The target was the nucleoside triphosphatase YtkD from Bacillaceae.

Target sequence: MRLIFGSKNEHVEYRVRKGAYAVIFNDLKDKVLAVQTPSGHHFLPGGGMEDNESEIECLKREMIEETGNKIEINSFIGNAICYFYSTKNEPLLSDGYFYRAKLLERVQDPVEVHHYAKWVKLEEMEDSFFHEHQIWAIKKGLNSRVTLT

Starting binder sequence: MSRRLRQLYIALVNLSKQFSDLMATDYVSDRIKAAMAELKVEVDAQARYVAETGGGEEAAGELLARTYDKLLELAEEEGNRYLLRWDRAFFDH

All structures were computed, and the effect of each substitution was inferred from the modelled interface rather than measured.

## Step 1: N14D

In the starting design, the first reference, N14 of binder helix 1 hydrogen-bonded to the backbone of target P38 and lay against S39 and G40. N14D was predicted to weaken binding greatly and was discarded. The variant could not be placed reliably on the target. Aspartate probably failed because it cannot donate a hydrogen bond to a backbone carbonyl.

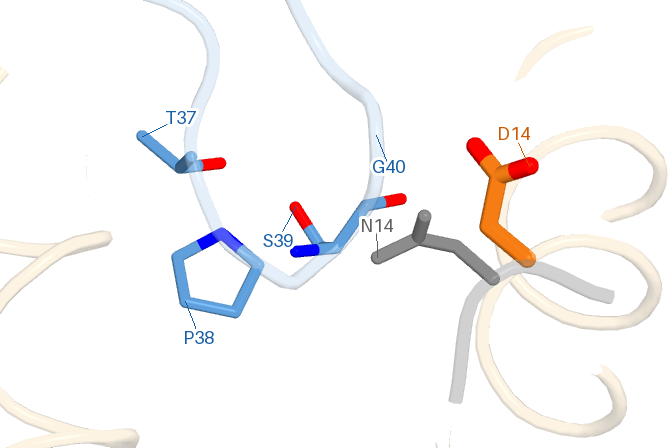
N14D beside target T37, P38, S39 and G40, with the old side chain gray, the new one orange and target residues blue. Each close-up shows one of several predicted models, with close polar atoms joined by dashes; only those that persist from model to model count as bonds in the text.

## Step 2: L64I

L64, in binder helix 3, only grazed target T87. Here L64I raised predicted binding substantially, and the variant became the reference. I64 rested against T87, suggesting that its branched shape fitted the threonine better. Binder N14 also switched its hydrogen bond from target P38 to the S39 backbone.

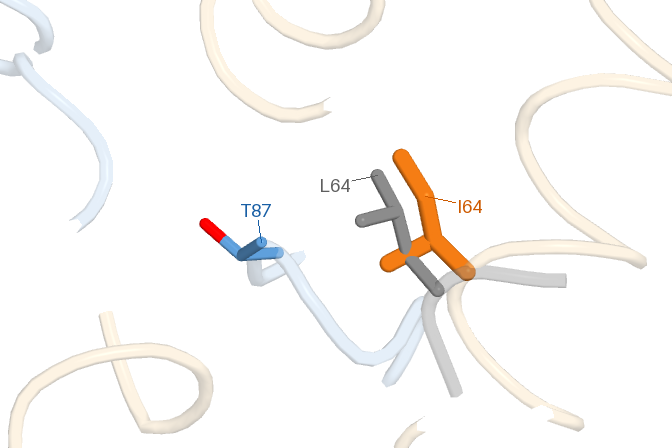
L64I beside target T87.

## Step 3: Q7N+G61A+I64L

Binder Q7, in helix 1, hydrogen-bonded to target H41 and F130 and lay against F130. In helix 3, G61 skimmed target N89 and I64 contacted T87. Q7N+G61A+I64L left the modelled hold on the target tighter, and the variant became the reference.

N7 kept both hydrogen bonds and added close contact with H41, while A61 and L64 made only marginal contacts. The shorter amide may have fitted more snugly, and alanine may have stabilized the helix. Because position 64 had reverted, Q7N+G61A accounted for the gain over the start, although their shares were unresolved.

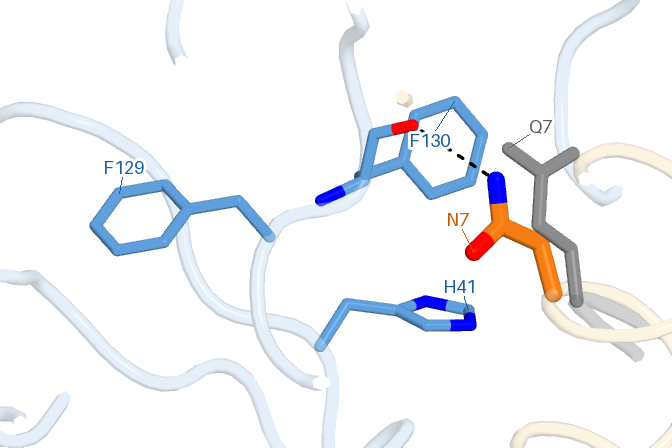
Q7N beside target H41, F129 and F130.

## Step 4: R85S

R85, in binder helix 4, lightly brushed target V111 through H114. For predicted binding, R85S was strongly detrimental and was dropped. S85 gained a hydrogen bond to H114, but binder Y68 lost its hold on target K88. Arginine's length or its positive charge near target E112 may have mattered more than its sparse contacts implied.

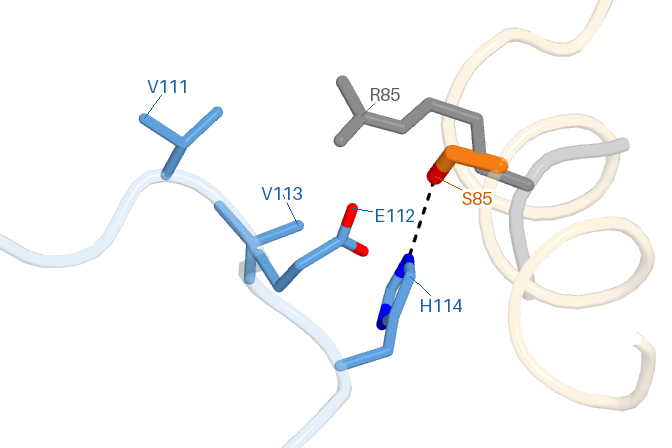
R85S beside target V111, E112, V113 and H114.

## Step 5: Q18S+L64F+A65G

Binder Q18, in helix 1, grazed target P38, while L64 and A65 sat at the edge of the target's T87–N89 loop. In this binder, Q18S+L64F+A65G sharply reduced predicted binding, so the reference stood. S18 and G65 had no lasting contacts, and F64 came no closer to T87. Glycine may have loosened helix 3, but no substitution was isolated.

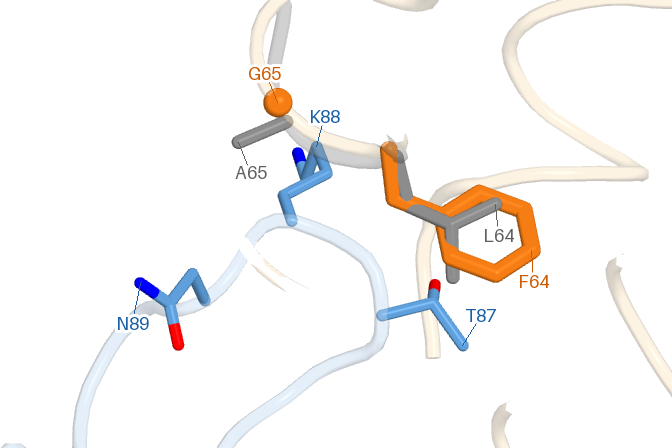
A65G and L64F beside target T87, K88 and N89.

## Step 6: Q18N

Binder Q18 still had only a glancing contact with target P38. With Q18N included, the binder was expected to outbind the reference, which it replaced. N18 hydrogen-bonded to the P38 backbone, probably because the shorter side chain placed its amide better. Binder L64 and F91 also settled against target T87 and K88, respectively.

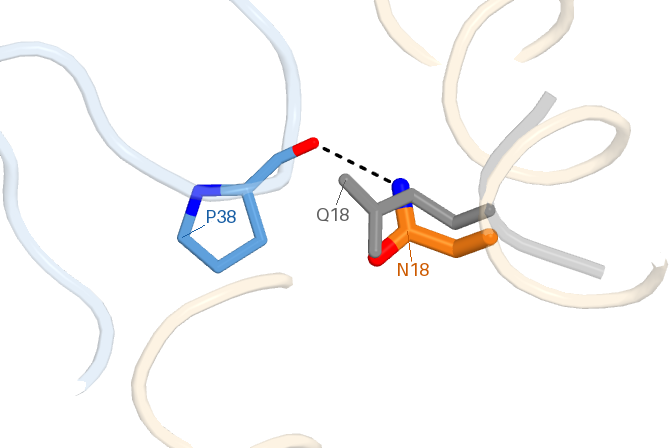
Q18N beside target P38.

## Step 7: F90L+F91A+D92L

At the end of binder helix 4, F90 contacted target P38, S39 and T87, and F91 contacted T87 and K88. The adjoining D92 formed salt bridges with target R17 and K88, although it lay near the like-charged E90. F90L+F91A+D92L weakened predicted binding and was not kept.

L90 still reached P38 and S39, A91 and L92 bonded to R17 through their backbones, and L92 met target H115. These contacts apparently did not make up for the lost aromatic surface and salt bridges.

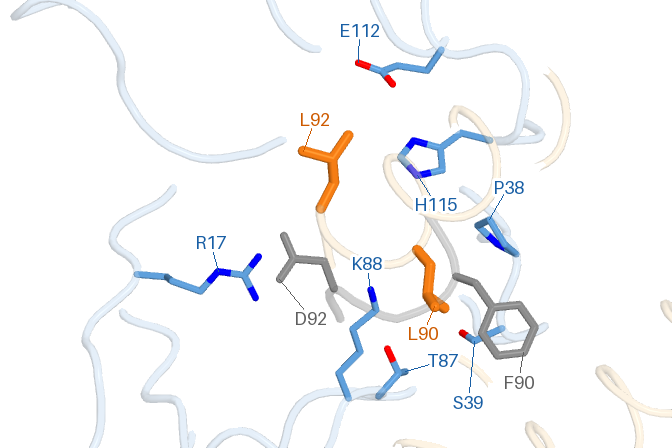
F90L and D92L beside target R17, P38, S39, T87, K88, E112 and H115.

## Step 8: R4L+A65K+H93L

Binder R4, in helix 1, lay against target Y85 and hydrogen-bonded to N89, while A65 skimmed T87 through N89. The terminal H93 contacted target F43 and shared a backbone hydrogen bond with T87. Here R4L+A65K+H93L lowered predicted binding severely and was rejected. No dependable binding mode emerged. Losing arginine's hydrogen bond or placing lysine near target K88 could each have contributed.

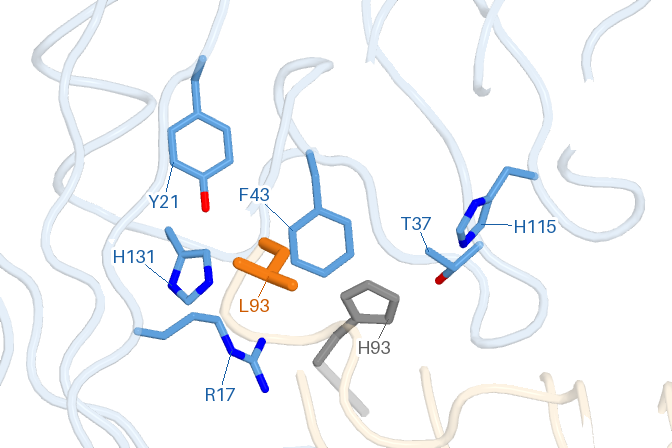
H93L, overlaid on the reference pose, beside target R17, Y21, T37, F43, H115 and H131.

## Step 9: L64E

Binder L64 now rested against target T87. L64E left the modelled hold much looser and was discarded. E64 still contacted T87, but the hydrogen bond from binder Y68 to target K88 disappeared. A charged group was probably ill suited to a site that had accommodated leucine and isoleucine.

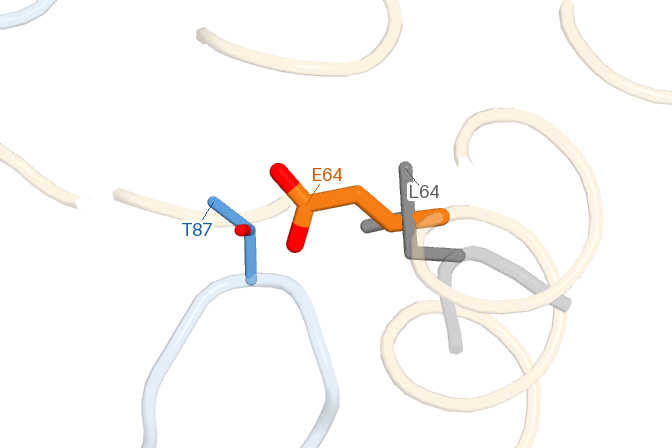
L64E beside target T87.

## Step 10: R4L+R85Q+F91L

Binder R4 engaged target Y85 and N89, binder R85 brushed V111, V113 and H114, and F91 covered T87 and K88. For computed binding, R4L+R85Q+F91L was highly detrimental and was set aside. The binder's placement was uncertain, leaving no contacts to interpret. R4L had also featured in step 8, making it a suspect, though it was never tested alone.

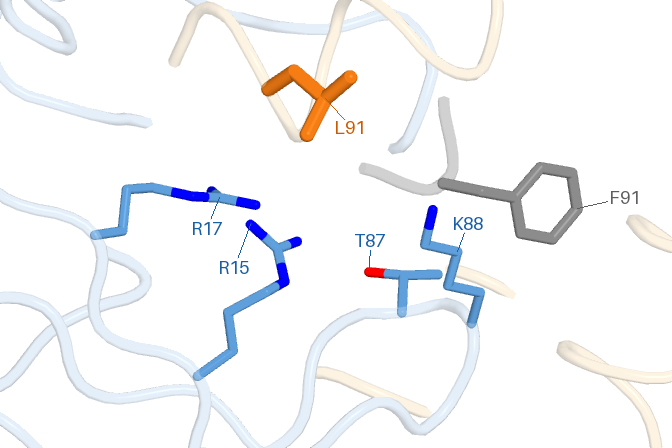
F91L, overlaid on the reference pose, beside target R15, R17, T87 and K88.

## Step 11: R3H+Y68L+F90Y

Binder R3, in helix 1, hydrogen-bonded to the backbones of target E126 and F129. Y68, in helix 3, lay against and hydrogen-bonded to target K88, and F90 contacted P38, S39 and T87. In this binder, R3H+Y68L+F90Y greatly reduced predicted binding and was not retained.

H3 moved to target F130 and E132, L68 made only nonpolar contacts, and Y90 lost T87. New salt bridges from binder D69 and D87 to K88 replaced that from D92, apparently without compensating.

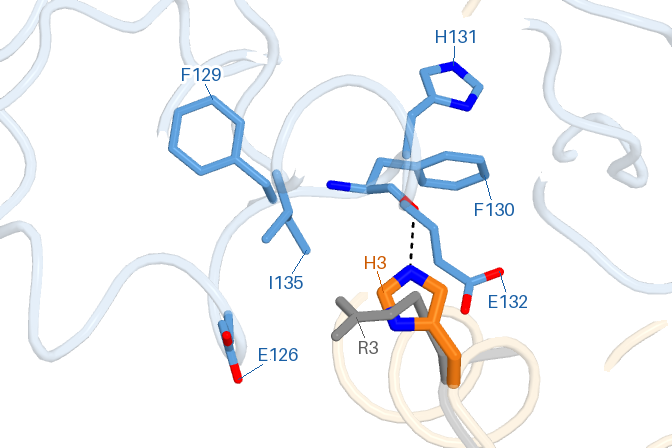
R3H beside target E126, F129, F130, H131, E132 and I135.

## Step 12: N18Y+A61P+Y68W

Binder N18 bonded to the target P38 backbone, A61 grazed N89, and Y68 held K88. With N18Y+A61P+Y68W included, the binder was predicted to fall far short of the reference, which was kept. P61 met N89, but neither new aromatic residue found a steady partner, and binder D92 lost both salt bridges. The larger rings may not have fitted, and proline may have distorted helix 3.

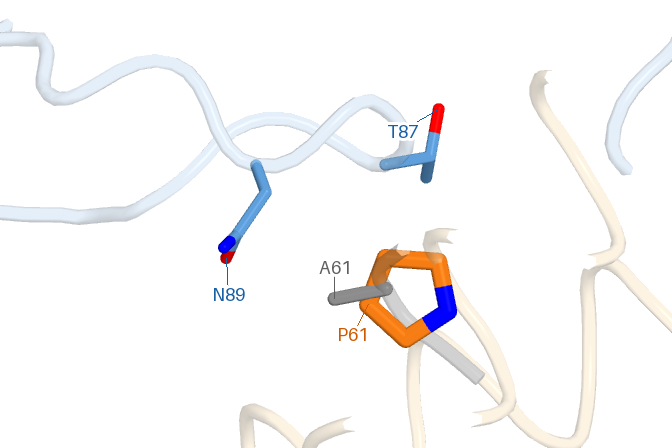
A61P beside target T87 and N89.

## Step 13: N7R+A65K+A89N

Binder N7 engaged target H41 and F130, and A65 bordered T87 through N89. Binder A89, in helix 4, nestled against target P38 and H114. N7R+A65K+A89N markedly weakened predicted binding and was dropped. No trustworthy pose was obtained. All three side chains had grown, so crowding was plausible but unconfirmed.

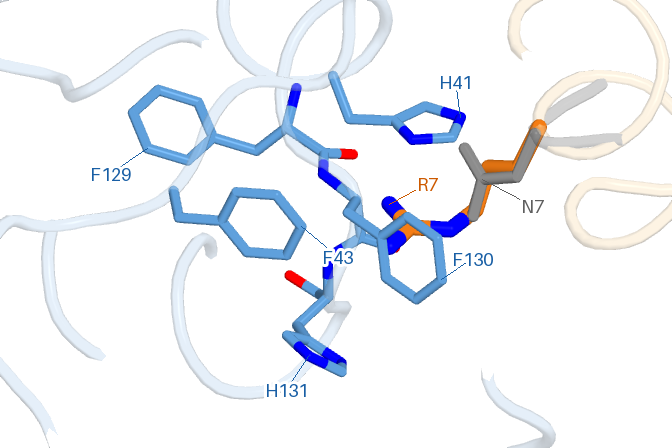
N7R, overlaid on the reference pose, beside target H41, F43, F129, F130 and H131.

## Step 14: R4H+I10L+N14G

Along binder helix 1, R4 engaged target Y85 and N89, I10 contacted G40 and H41, and N14 bonded to the S39 backbone. Here R4H+I10L+N14G lowered predicted binding steeply, and the reference remained. H4 kept only Y85, L10 kept only H41, and G14 lost the hydrogen bond. These losses probably combined to loosen the helix from the target.

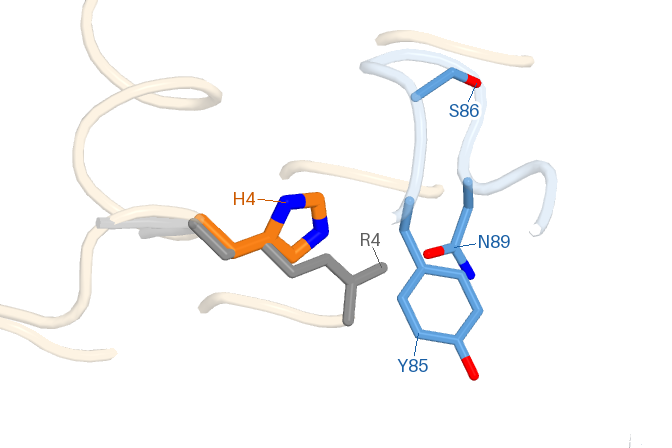
R4H beside target Y85, S86 and N89.

## Step 15: R4Y+I10S+Y68E

Binder R4 contacted target Y85 and N89, I10 covered G40 and H41, and Y68 held K88. R4Y+I10S+Y68E left the predicted hold far looser and was rejected. Y4 kept Y85 and bonded to the target S86 backbone, S10 bonded to the S39 backbone, and E68 formed a salt bridge with K88. However, binder L64, F90 and F91 all lost target T87, suggesting that the polar gains could not replace nonpolar packing.

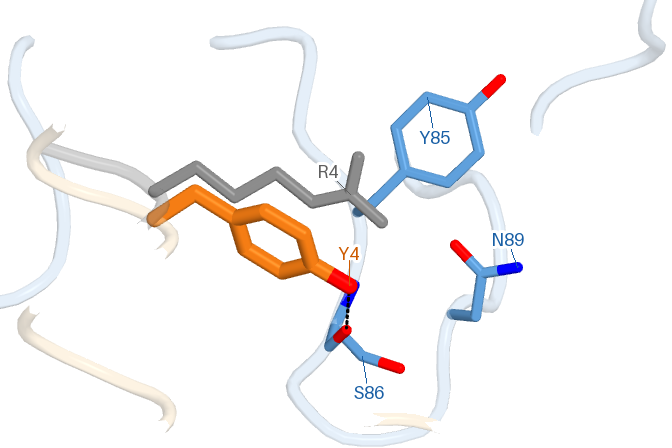
R4Y beside target Y85, S86 and N89.

## Step 16: R85K

Binder R85 lay at the fringe of target V111, V113 and H114. For predicted binding, R85K was essentially neutral, and the reference was retained. K85 still brushed V113 and H114. Together with R85S, this suggested that the position needed a long, positively charged side chain, not specifically arginine.

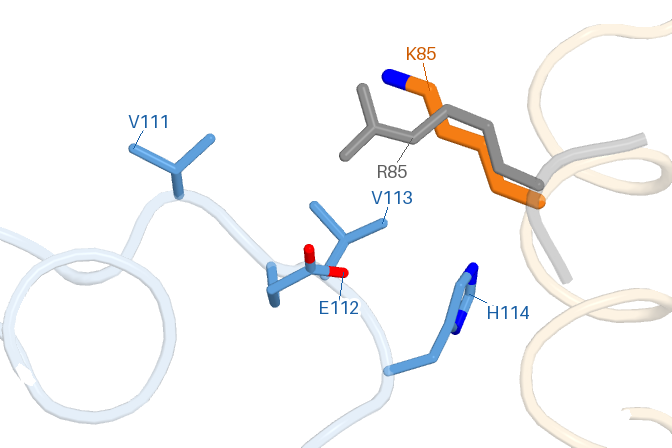
R85K beside target V111, E112, V113 and H114.

## Overall best design and target preferences

The best design, from step 6, carried Q7N+Q18N+G61A and was predicted to bind far better than the start, with a confidently modelled interface.

Final binder sequence: MSRRLRNLYIALVNLSKNFSDLMATDYVSDRIKAAMAELKVEVDAQARYVAETGGGEEAAAELLARTYDKLLELAEEEGNRYLLRWDRAFFDH

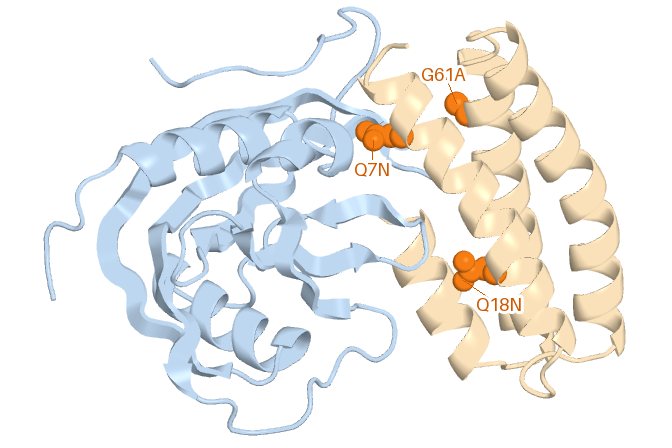
The final complex, with the target pale blue, the binder pale orange and side chains differing from the start as orange spheres.

The predictions favored asparagines at binder positions 7, 14 and 18, hydrogen-bonding to the target backbone at F130, S39 and P38, with I10 against G40 and H41. They also favored an aliphatic residue at binder position 64, beside target T87, and a long basic residue at 85.

Evidence elsewhere came from combined substitutions. It supported keeping binder R3 at target E126 and F129, R4 at Y85 and N89, and small residues at 61, 65 and 89. Around target T87 and K88, it supported the binder's aromatic Y68, F90 and F91, with D92 bridging R17 and K88 and H93 against F43. Binder Y82 and W86 contacted target H114 but were never varied.

The predictions most clearly disfavored acidic residues at binder positions 14 and 64 and serine at 85. Less certainly, they argued against glycine or proline within the helices and against trading nonpolar packing for new polar contacts.